An antibody Fv against acyl carrier protein

A lone arginine stands among the aspartates and glutamates on the face of acyl carrier protein that this antibody Fv is designed to recognize. It lies in a loop, next to a proline, with helices alongside.

The target sequence is: MSDEIAAKVIKIVAEQLNVDEEEVRPDSSFVDDLGADSLDTVELVMALEEAFGIEIPDEDAEKIQTVQQAIDYIASKLD

The starting design is: VH: QITLKESGPTLVKPTQTLTLTCTFSGFSLIDSGVEDSWIRQPPGKALEWLASIWAQDVKYYNPSLKSRLTVTKDTSKNQVVLTMTNMDPVDTATYYCARVEKGSMAYWGQGTLVTVSS VL: DIQMTQSPSSLSTSVGDRVTITCRASQDIKKYLAWYQQKPGKAPKLLIYDATSLQSGVASRFSGSGSGTDFTFTISSLQPEDVATYFCQQSKTHYYTFGQGTKLEIK

Here is the predicted structure of the unmutated complex.
């Protein structure tokens, strides 16, 4: 479960931010490391919601700043 | 405080499979986002990264060696295990495990010299 | 893959001298560069991460600078205990690569 979530999140982040998967680490920051702007982060959150069939409230979305935080959040919601 | 120690055979014959274990002490594996790596160094030569494993079981392998490498972890034993198949004398090196922080190897084991000879 | 090239390959200088070692990446690696010290028979020790940040417990005479493709490692005043080989390493991608090393000796 957790490894499947991590792999899927990494792939979605790479596709949404138009970066190679090899540059995406669990500890990568969307803004600082992967070059996301505010629109990119909104679209990323929406892509994650659709891919995992969950809803991410705005207050939770603003706390998700790294790939790892996204993985952890989604894992907690699918538990 | 975190310590790492490599263990395994020091002499291996050509074609055999090498299995090395890195044992962590003074560390909790409950933190997410932790990366552990294997690095080797042939005598008198540069360091070569082999493989990484993350707490989420995400794995990366050196592309030139990928077909020969497997990295796994056993959280119950606080261990990371490297397997390298079809060993050759050119694989003679000191093998290190390391804990990686922000892409840098912040903590290293003492290293173990593995000699491959017939 | 990203190749890391260090210069010079070896260096011999005097205690108290300023030492400069350079590292060039084959492509833009932003700030994702580390410097290591390795003494004979020992594991490498991390000195600098993120190109310029000093690792905890490392002497302040060590410093790093640069970004992109060109990076510099400096020892402001060489001490006898600094005899070692120094390596750079990139982490722009998960396929980490190391420079070939610079052997530092004292005259």
């Amino acid at each position: 479960m957790s490894d499947e979530i991590a792999a899927k999140v990494i792939k979605i982040v790479a596709e949404q931010l138009n970066v190679d998967e090899e540059e995406v680490r669990p500890d990568s920051s969307f803004v600082d490391d992967l070059g996301a702007d505010s629109l990119d982060t909104v679209e990323l959150v929406m892509a994650l919601e659709e891919a995992f069939g969950i809803e991410i409230p705005d207050e939770d979305a603003e706390k998700i700043q790294t790939v790892q935080q996204a993985i952890d959040y989604i894992a907690s919601k699918l538990d | 405080q975190i310590t790492l120690k490599e263990s395994g055979p020091t002499l291996v014959k050509p074609t055999q499979t090498l299995t090395l274990t890195c044992t962590f002490s003074g560390f909790s594996l409950i933190d997410s986002g932790v990366e552990d790596s294997w690095i080797r160094q042939p005598p008198g030569k540069a360091l070569e990264w082999l493989a990484s494993i993350w707490a989420q079981d995400v794995k990366y392998y050196n592309p030139s060696l990928k077909s020969r490498l497997t990295v796994t972890k056993d959280t119950s034993k606080n261990q990371v295990v490297l397997t390298m198949t079809n060993m050759d004398p050119v694989d003679t090196a000191t093998y290190y495990c390391a804990r990686v922080e922000k892409g840098s190897m912040a903590y290293w084991g003492q290293g173990t010299l593995v000699t491959v000879s017939s | 893959d990203i190749q890391m090239t260090q210069s010079p390959s070896s260096l011999s200088t005097s205690v108290g001298d300023r030492v400069t070692i350079t590292c060039r990446a084959s492509q833009d690696i932003k700030k994702y560069l580390a410097w290591y010290q390795q003494k004979p028979g020992k594991a490498p020790k991390l000195l600098i991460y993120d190109a310029t940040s000093l690792q905890s417990g490392v002497a302040s005479r060590f410093s790093g600078s640069g970004s992109g493709t060109d990076f510099t490692f400096t020892i402001s005043s060489l001490q006898p205990e600094d005899v070692a080989t120094y390596f750079c390493q990139q982490s722009k991608t998960h396929y980490y690569t190391f420079g070939q090393g610079t052997k530092l000796e004292i005259k």

Nothing here is measured: the structures and the effects on binding are all computed predictions. Numbering runs sequentially along each chain. Antibody residues are marked heavy or light, and the rest belong to the target. Each variant is made from the template, meaning the best design so far.

At the start, heavy Trp54 in CDR-H2 lies across that arginine, Arg25, and its neighbours Pro26 and Asp27. CDR-L3 runs along Glu22 and Glu23, light Tyr32 hydrogen bonds to Asp33, and heavy Ser32 reaches Asp72 on a helix.

Once light H94Y is in place, the antibody is predicted to bind more tightly. This CDR-L3 residue keeps its backbone-to-backbone hydrogen bond with Glu22 and still rests against it, while the histidine's packing against Arg25 goes. No new contact explains the gain. The variant becomes the template.

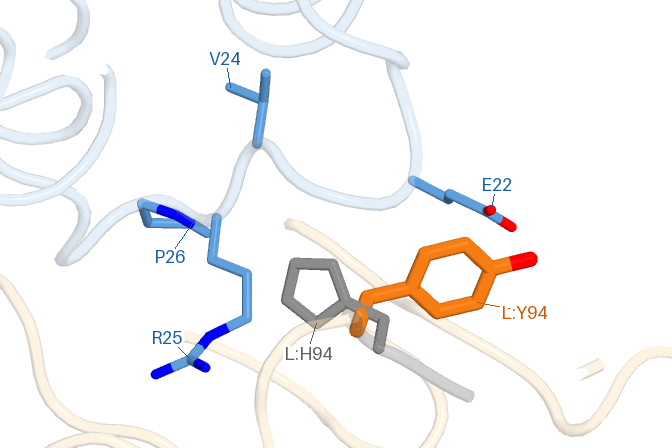
Light H94Y, with the old side chain gray, the new one orange, and target Glu22, Val24, Arg25 and Pro26 blue. Here and below, any dashes link polar atoms that lie close in one sampled model; the description keeps to bonds found in a majority of the models.

Swapped into the template, light Y94R impairs predicted binding. Arginine retains the backbone bond to Glu22, adds hydrogen bonds to the backbone of Glu21 and Val24, and trades packing on Glu22 for packing on Arg25. Placing a positive charge beside Arg25 may cost more here than the new bonds repay. Light Tyr94 stays.

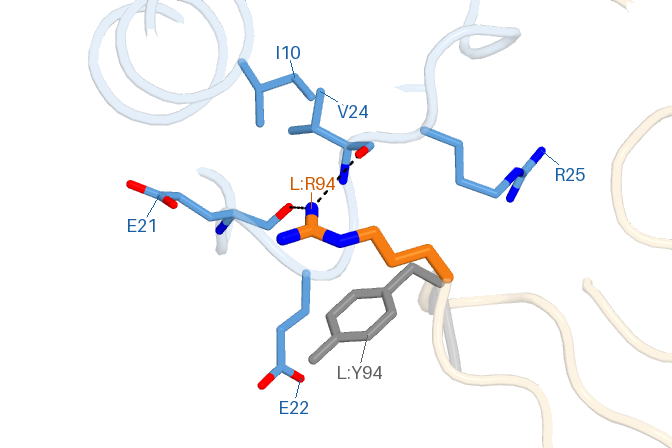
Light Y94R with target Glu21, Glu22, Val24 and Arg25.

Light Y32H with light T93I, compared with the template, is computed to bind worse. In CDR-L1, histidine only grazes Asp33, where tyrosine makes a hydrogen bond. The isoleucine extends the threonine's packing from Glu22 to Glu23, but offers these acids no polar partner. Heavy Gln56 also loses a hydrogen bond to Asp72. Either mutation could be responsible, and neither is kept.

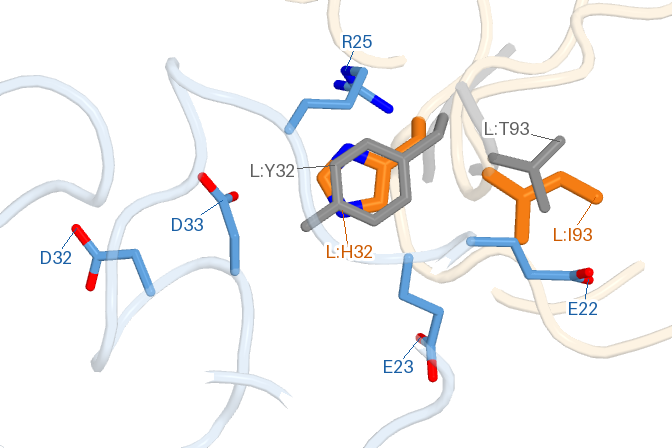
Light Y32H and T93I with target Glu22, Glu23, Arg25 and Asp33.

When light T93R is applied, binding should remain about the same. Where threonine simply rests on Glu22, arginine lies along Asp20, Glu22 and Glu23 and forms salt bridges with Asp20 and Glu22. The heavy chain gains contacts with Ile10 and Asp27 but loses some with Pro26 and Asp72, which may cancel the benefit of matching charge. The template is unchanged.

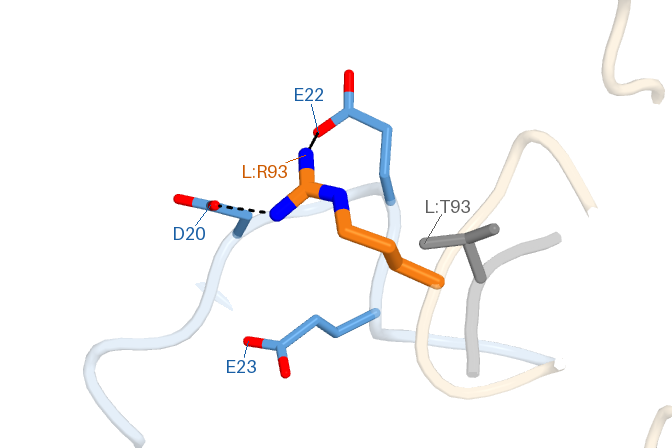
Light T93R with target Asp20, Glu22 and Glu23.

For the variant with heavy Q56V and light T93K, the modelled interface binds better. In CDR-H2, valine gives up the glutamine's hydrogen bonds to Ser2 and Asp72 and settles against Gln68, while nearby heavy Val58 gains packing on Ile10. The lysine adds salt bridges to Asp20, Glu22 and Glu23, a natural fit for this acidic cluster. Since arginine makes similar bridges without a net gain, we cannot simply credit the charge. Both mutations enter the template.

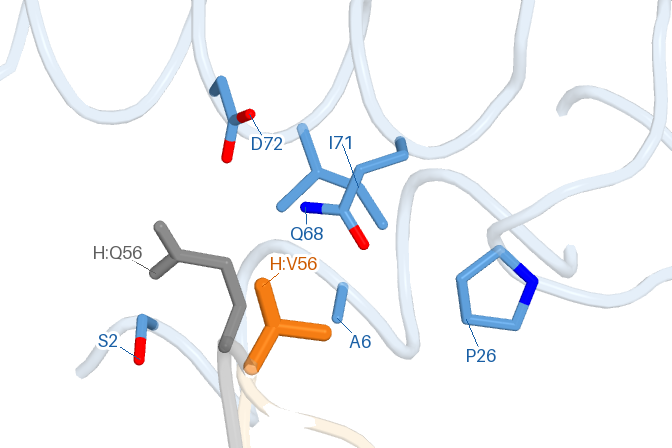
Heavy Q56V with target Ser2, Gln68, Ile71 and Asp72.

Once heavy G33Y and light S91T are in place, the antibody is predicted to bind far more loosely. The CDR-H1 glycine scarcely reaches Gln68, whereas tyrosine packs against it and hydrogen bonds to Asp72, and heavy Ser32 loses its own bond to that aspartate. Light Thr91 preserves the backbone bond to Arg25. Added bulk at either site may cause strain, but the contacts do not explain so large a loss. Both are dropped.

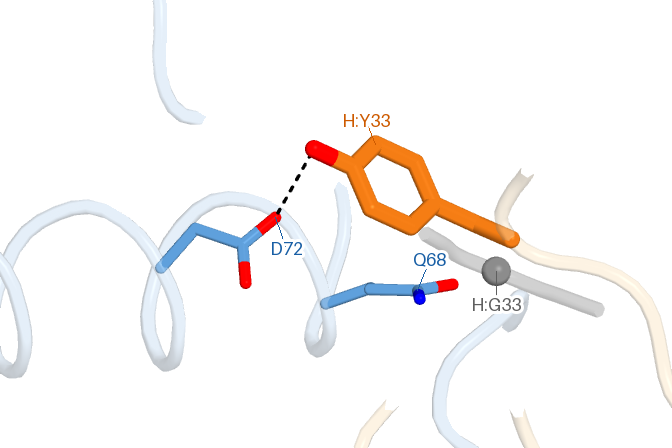
Heavy G33Y with target Gln68 and Asp72.

Introduced into the template, heavy G103W and light K92N severely impair predicted binding. Beforehand, the CDR-H3 glycine sits at the edge of Arg25 and Asp27, and light Lys92 forms a salt bridge with Glu23. The variant cannot be placed reliably on the target, so there are no new contacts to interpret. A bulky indole and a lost charge are both plausible causes, and the template stands.

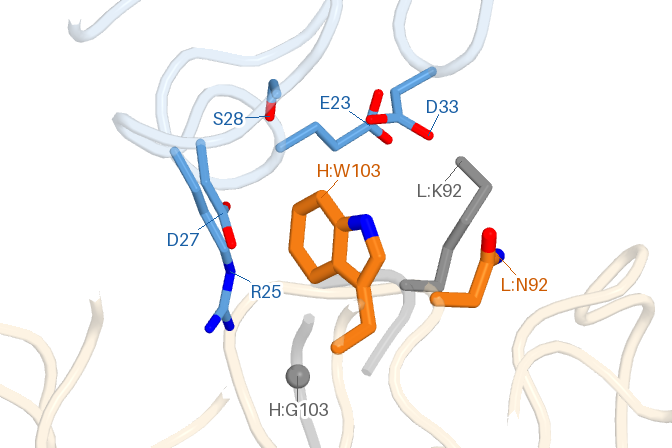
Heavy G103W and light K92N with target Glu23, Arg25, Asp27 and Asp33.

Heavy Y60L with light Y32M, set against the template, is computed to bind far worse. Heavy Tyr60, in CDR-H2, hydrogen bonds to the Val24 backbone and packs against Pro26, while leucine holds no lasting contact. Methionine loses the bond from light Tyr32 to Asp33 and merely brushes Arg25. Neither replacement can supply a tyrosine's hydroxyl, and new CDR-L3 contacts with Glu22 and Glu23 apparently fail to compensate. Both tyrosines stay.

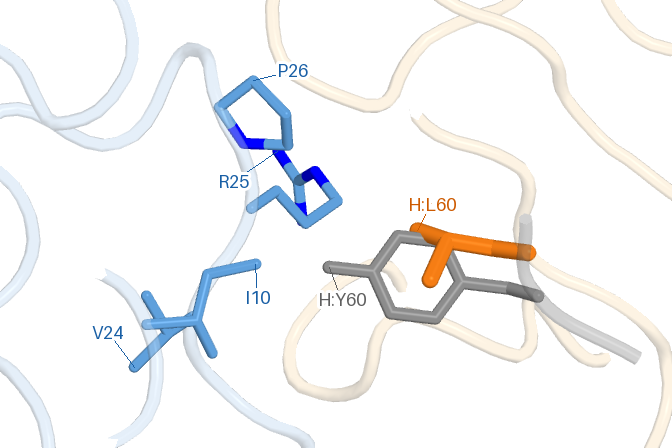
Heavy Y60L with target Ile10, Val24, Arg25 and Pro26.

When heavy S32M is applied, affinity is expected to be essentially unchanged. The serine's hydrogen bonds to Gln68 and Asp72 give way to methionine packing on Gln68, and heavy Val56 picks up Pro26. This part of the helix seems to accept packing in exchange for polar bonds. The template keeps serine.

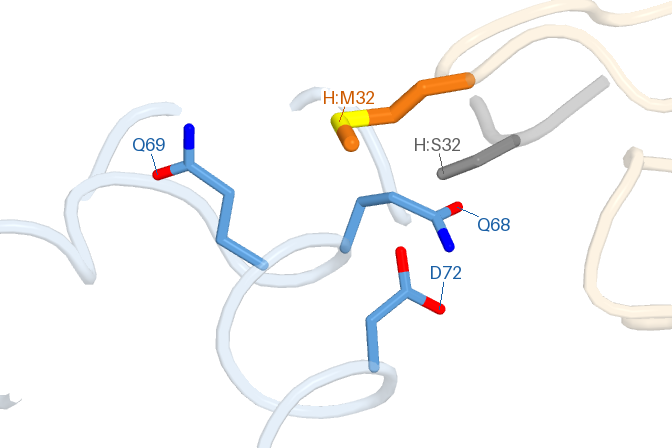
Heavy S32M with target Gln68, Gln69 and Asp72.

For the heavy Y60Q variant, the modelled interface binds worse. Glutamine hardly reaches Val24, losing both the backbone hydrogen bond and the packing on Pro26. Contacts around Arg25 also rearrange, with heavy Glu35 and light Tyr96 engaging it as light Ser91 and light Tyr94 let go. This single mutation suggests that a polar tip is not enough without the ring's reach and flat face. Tyrosine is retained.

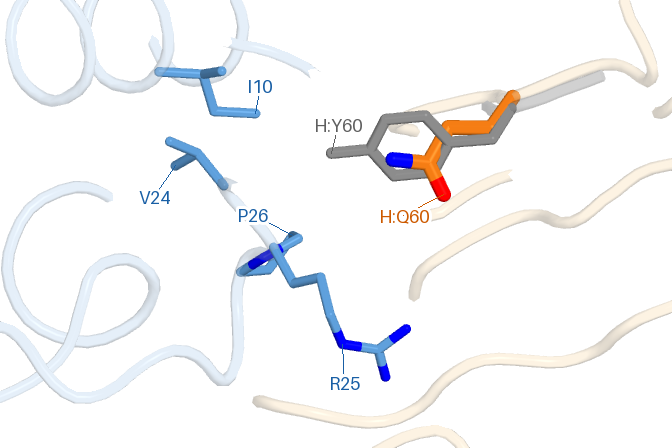
Heavy Y60Q with target Ile10, Val24, Arg25 and Pro26.

Once heavy G33L and heavy V56N are made, the antibody is predicted to bind more loosely. Leucine packs against Gln68, which glycine only skims, and asparagine adds a hydrogen bond to the packing that valine has there. However, heavy Ser32 loses Asp72 and heavy Val58 loses Ile10. Crowding around Gln68 may displace these neighbours. Neither mutation goes forward.

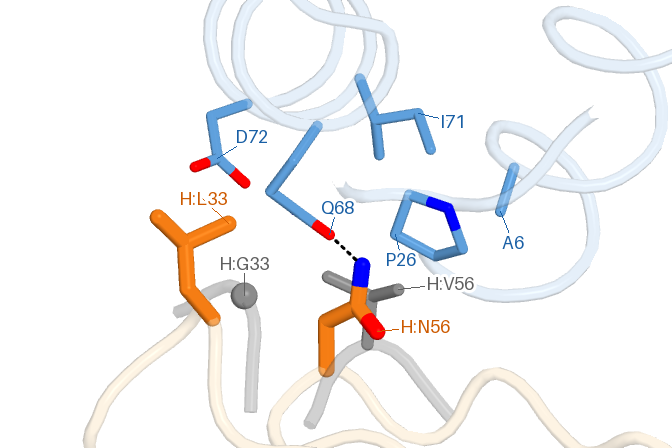
Heavy G33L and V56N with target Pro26, Gln68, Ile71 and Asp72.

Swapped into the template, heavy V56N and light Y96L weaken predicted binding. This time asparagine makes only glancing contact with Ser2, Gln68, Ile71 and Asp72, in place of valine's packing on Gln68. Light residue 96, in CDR-L3, is marginal to Arg25 before and after, though that arginine gains heavy Glu35 and loses light Ser91 and light Tyr94. Heavy Val58 again leaves Ile10. Both asparagine variants hint that valine suits heavy position 56 better, but neither isolates it. The template stands.

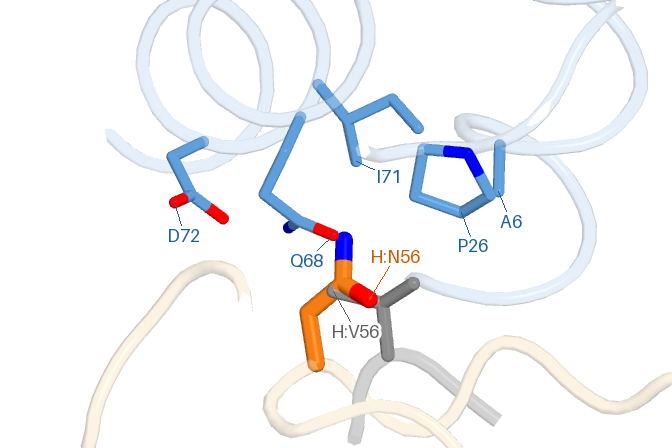
Heavy V56N with target Pro26, Gln68, Ile71 and Asp72.

Heavy G103R with light K30R, compared with the template, is computed to bind better. Where glycine offers almost nothing, heavy Arg103 lies against Arg25 and forms a salt bridge with Asp33. In CDR-L1, light Arg30 hydrogen bonds to the backbone of Asp32 and Asp33, whereas lysine only brushes Asp33. Arg25 gains a salt bridge with heavy Glu35 and a backbone bond from light Lys93, while losing light Ser91 and light Tyr94. The surrounding carboxylates probably make the close approach of like charges tolerable. Both mutations join the template, their separate contributions unknown.

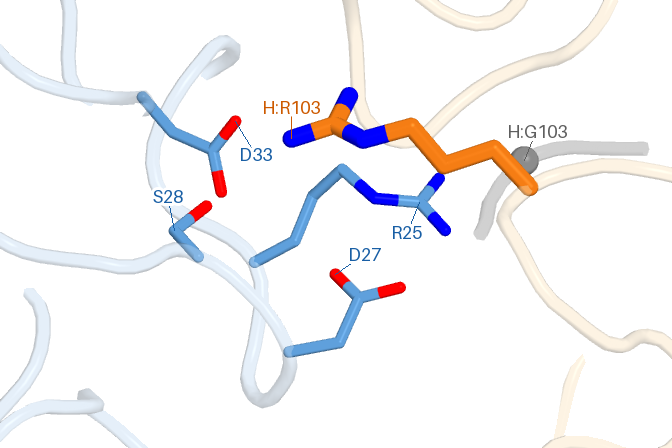
Heavy G103R with target Arg25, Asp27, Ser28 and Asp33.

When heavy G33L and heavy A55G are applied, binding is expected to weaken. Leucine reaches well beyond the glycine to pack against Ala6, Pro26 and Gln68. Heavy Gly55 just grazes Asp3, where alanine has no stable contact. Across the interface, light Lys93 loses its salt bridge to Glu22 and its backbone bond to Arg25. The leucine may shift the antibody's seating, or the new glycine may loosen CDR-H2. Both are set aside.

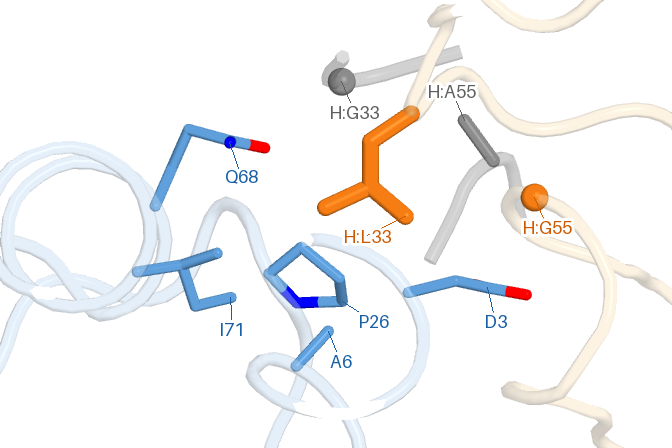
Heavy G33L and A55G, with the old binder laid onto the new pose, beside target Asp3, Ala6, Pro26 and Gln68.

For the variant with light Y32K and light Y94N, the modelled interface binds about as well as before. Lysine replaces the hydrogen bond to Asp33 with a salt bridge, and asparagine preserves the backbone bond and packing at Glu22. Heavy Arg103 gains a bridge to Asp27, while light Lys92 and light Lys93 lose some contact with the Glu22 and Glu23 stretch. Gains and losses may balance, and the template is unchanged.

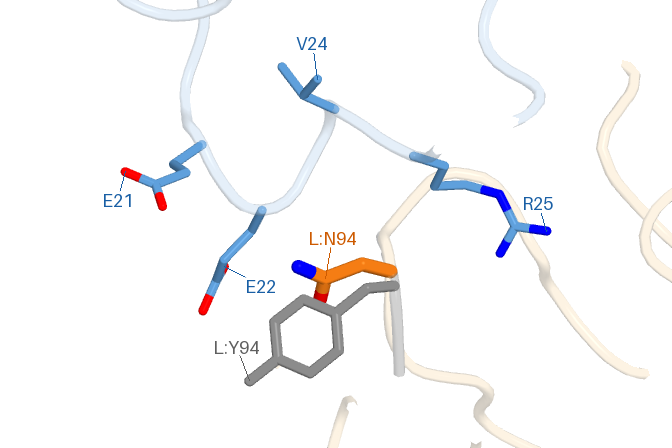
Light Y94N with target Glu21, Glu22, Val24 and Arg25.

Once heavy G33A and light Y96Q are in place, the antibody is predicted to bind more loosely. Alanine, like glycine, scarcely meets Gln68. In this template light Tyr96 hydrogen bonds to Arg25, and the shorter glutamine loses that bond. The backbone bond from light Lys93 to Arg25 goes too. A poorer hold on the arginine is a likely cause, although the alanine may contribute. Neither is kept.

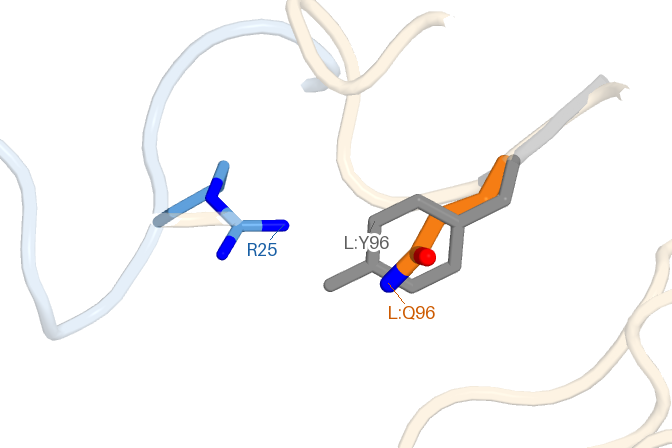
Light Y96Q with target Arg25.

The best design overall carries heavy Q56V and G103R with light K30R, T93K and H94Y. It is predicted to bind far better than the start, with a confidently modelled interface.

Its sequence is: VH: QITLKESGPTLVKPTQTLTLTCTFSGFSLIDSGVEDSWIRQPPGKALEWLASIWAVDVKYYNPSLKSRLTVTKDTSKNQVVLTMTNMDPVDTATYYCARVEKRSMAYWGQGTLVTVSS VL: DIQMTQSPSSLSTSVGDRVTITCRASQDIRKYLAWYQQKPGKAPKLLIYDATSLQSGVASRFSGSGSGTDFTFTISSLQPEDVATYFCQQSKKYYYTFGQGTKLEIK

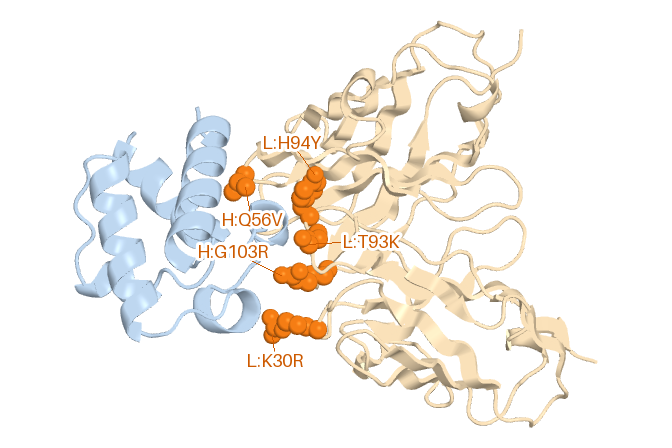
The whole final complex, with the target pale blue, the antibody pale orange and the side chains that differ from the start as orange spheres.

The predictions favor a binder that surrounds Arg25 and Pro26 with aromatic side chains. Heavy Trp54 lies over the loop, heavy Tyr60 covers Pro26 and bonds to the Val24 backbone, and light Tyr96 bonds to Arg25, whose charge is met by heavy Glu35. Light Tyr94 does better than histidine or arginine beside Glu22. Toward the helices, the favored design uses compact hydrophobic residues, with heavy Val56 against Gln68 and Ile71 and heavy Val58 against Ile10.

Around the acidic rim, the predictions favor long basic side chains and hydrogen bond donors: light Lys92 and Lys93 facing Asp20, Glu22 and Glu23, and heavy Arg103, light Arg30 and light Tyr32 around Asp33. There is some latitude, since heavy Met32 is tolerated, as is light Lys32 paired with light Asn94.

They argue against replacing heavy Tyr60. Less certainly, because these mutations come in pairs, they disfavor enlarging heavy Gly33, putting asparagine at heavy 56, combining heavy Trp103 with light Asn92, or giving up the polar contacts at light 32 and 96. Extra local contacts often bring no predicted gain when others are lost elsewhere, so each mutation is best judged across both chains.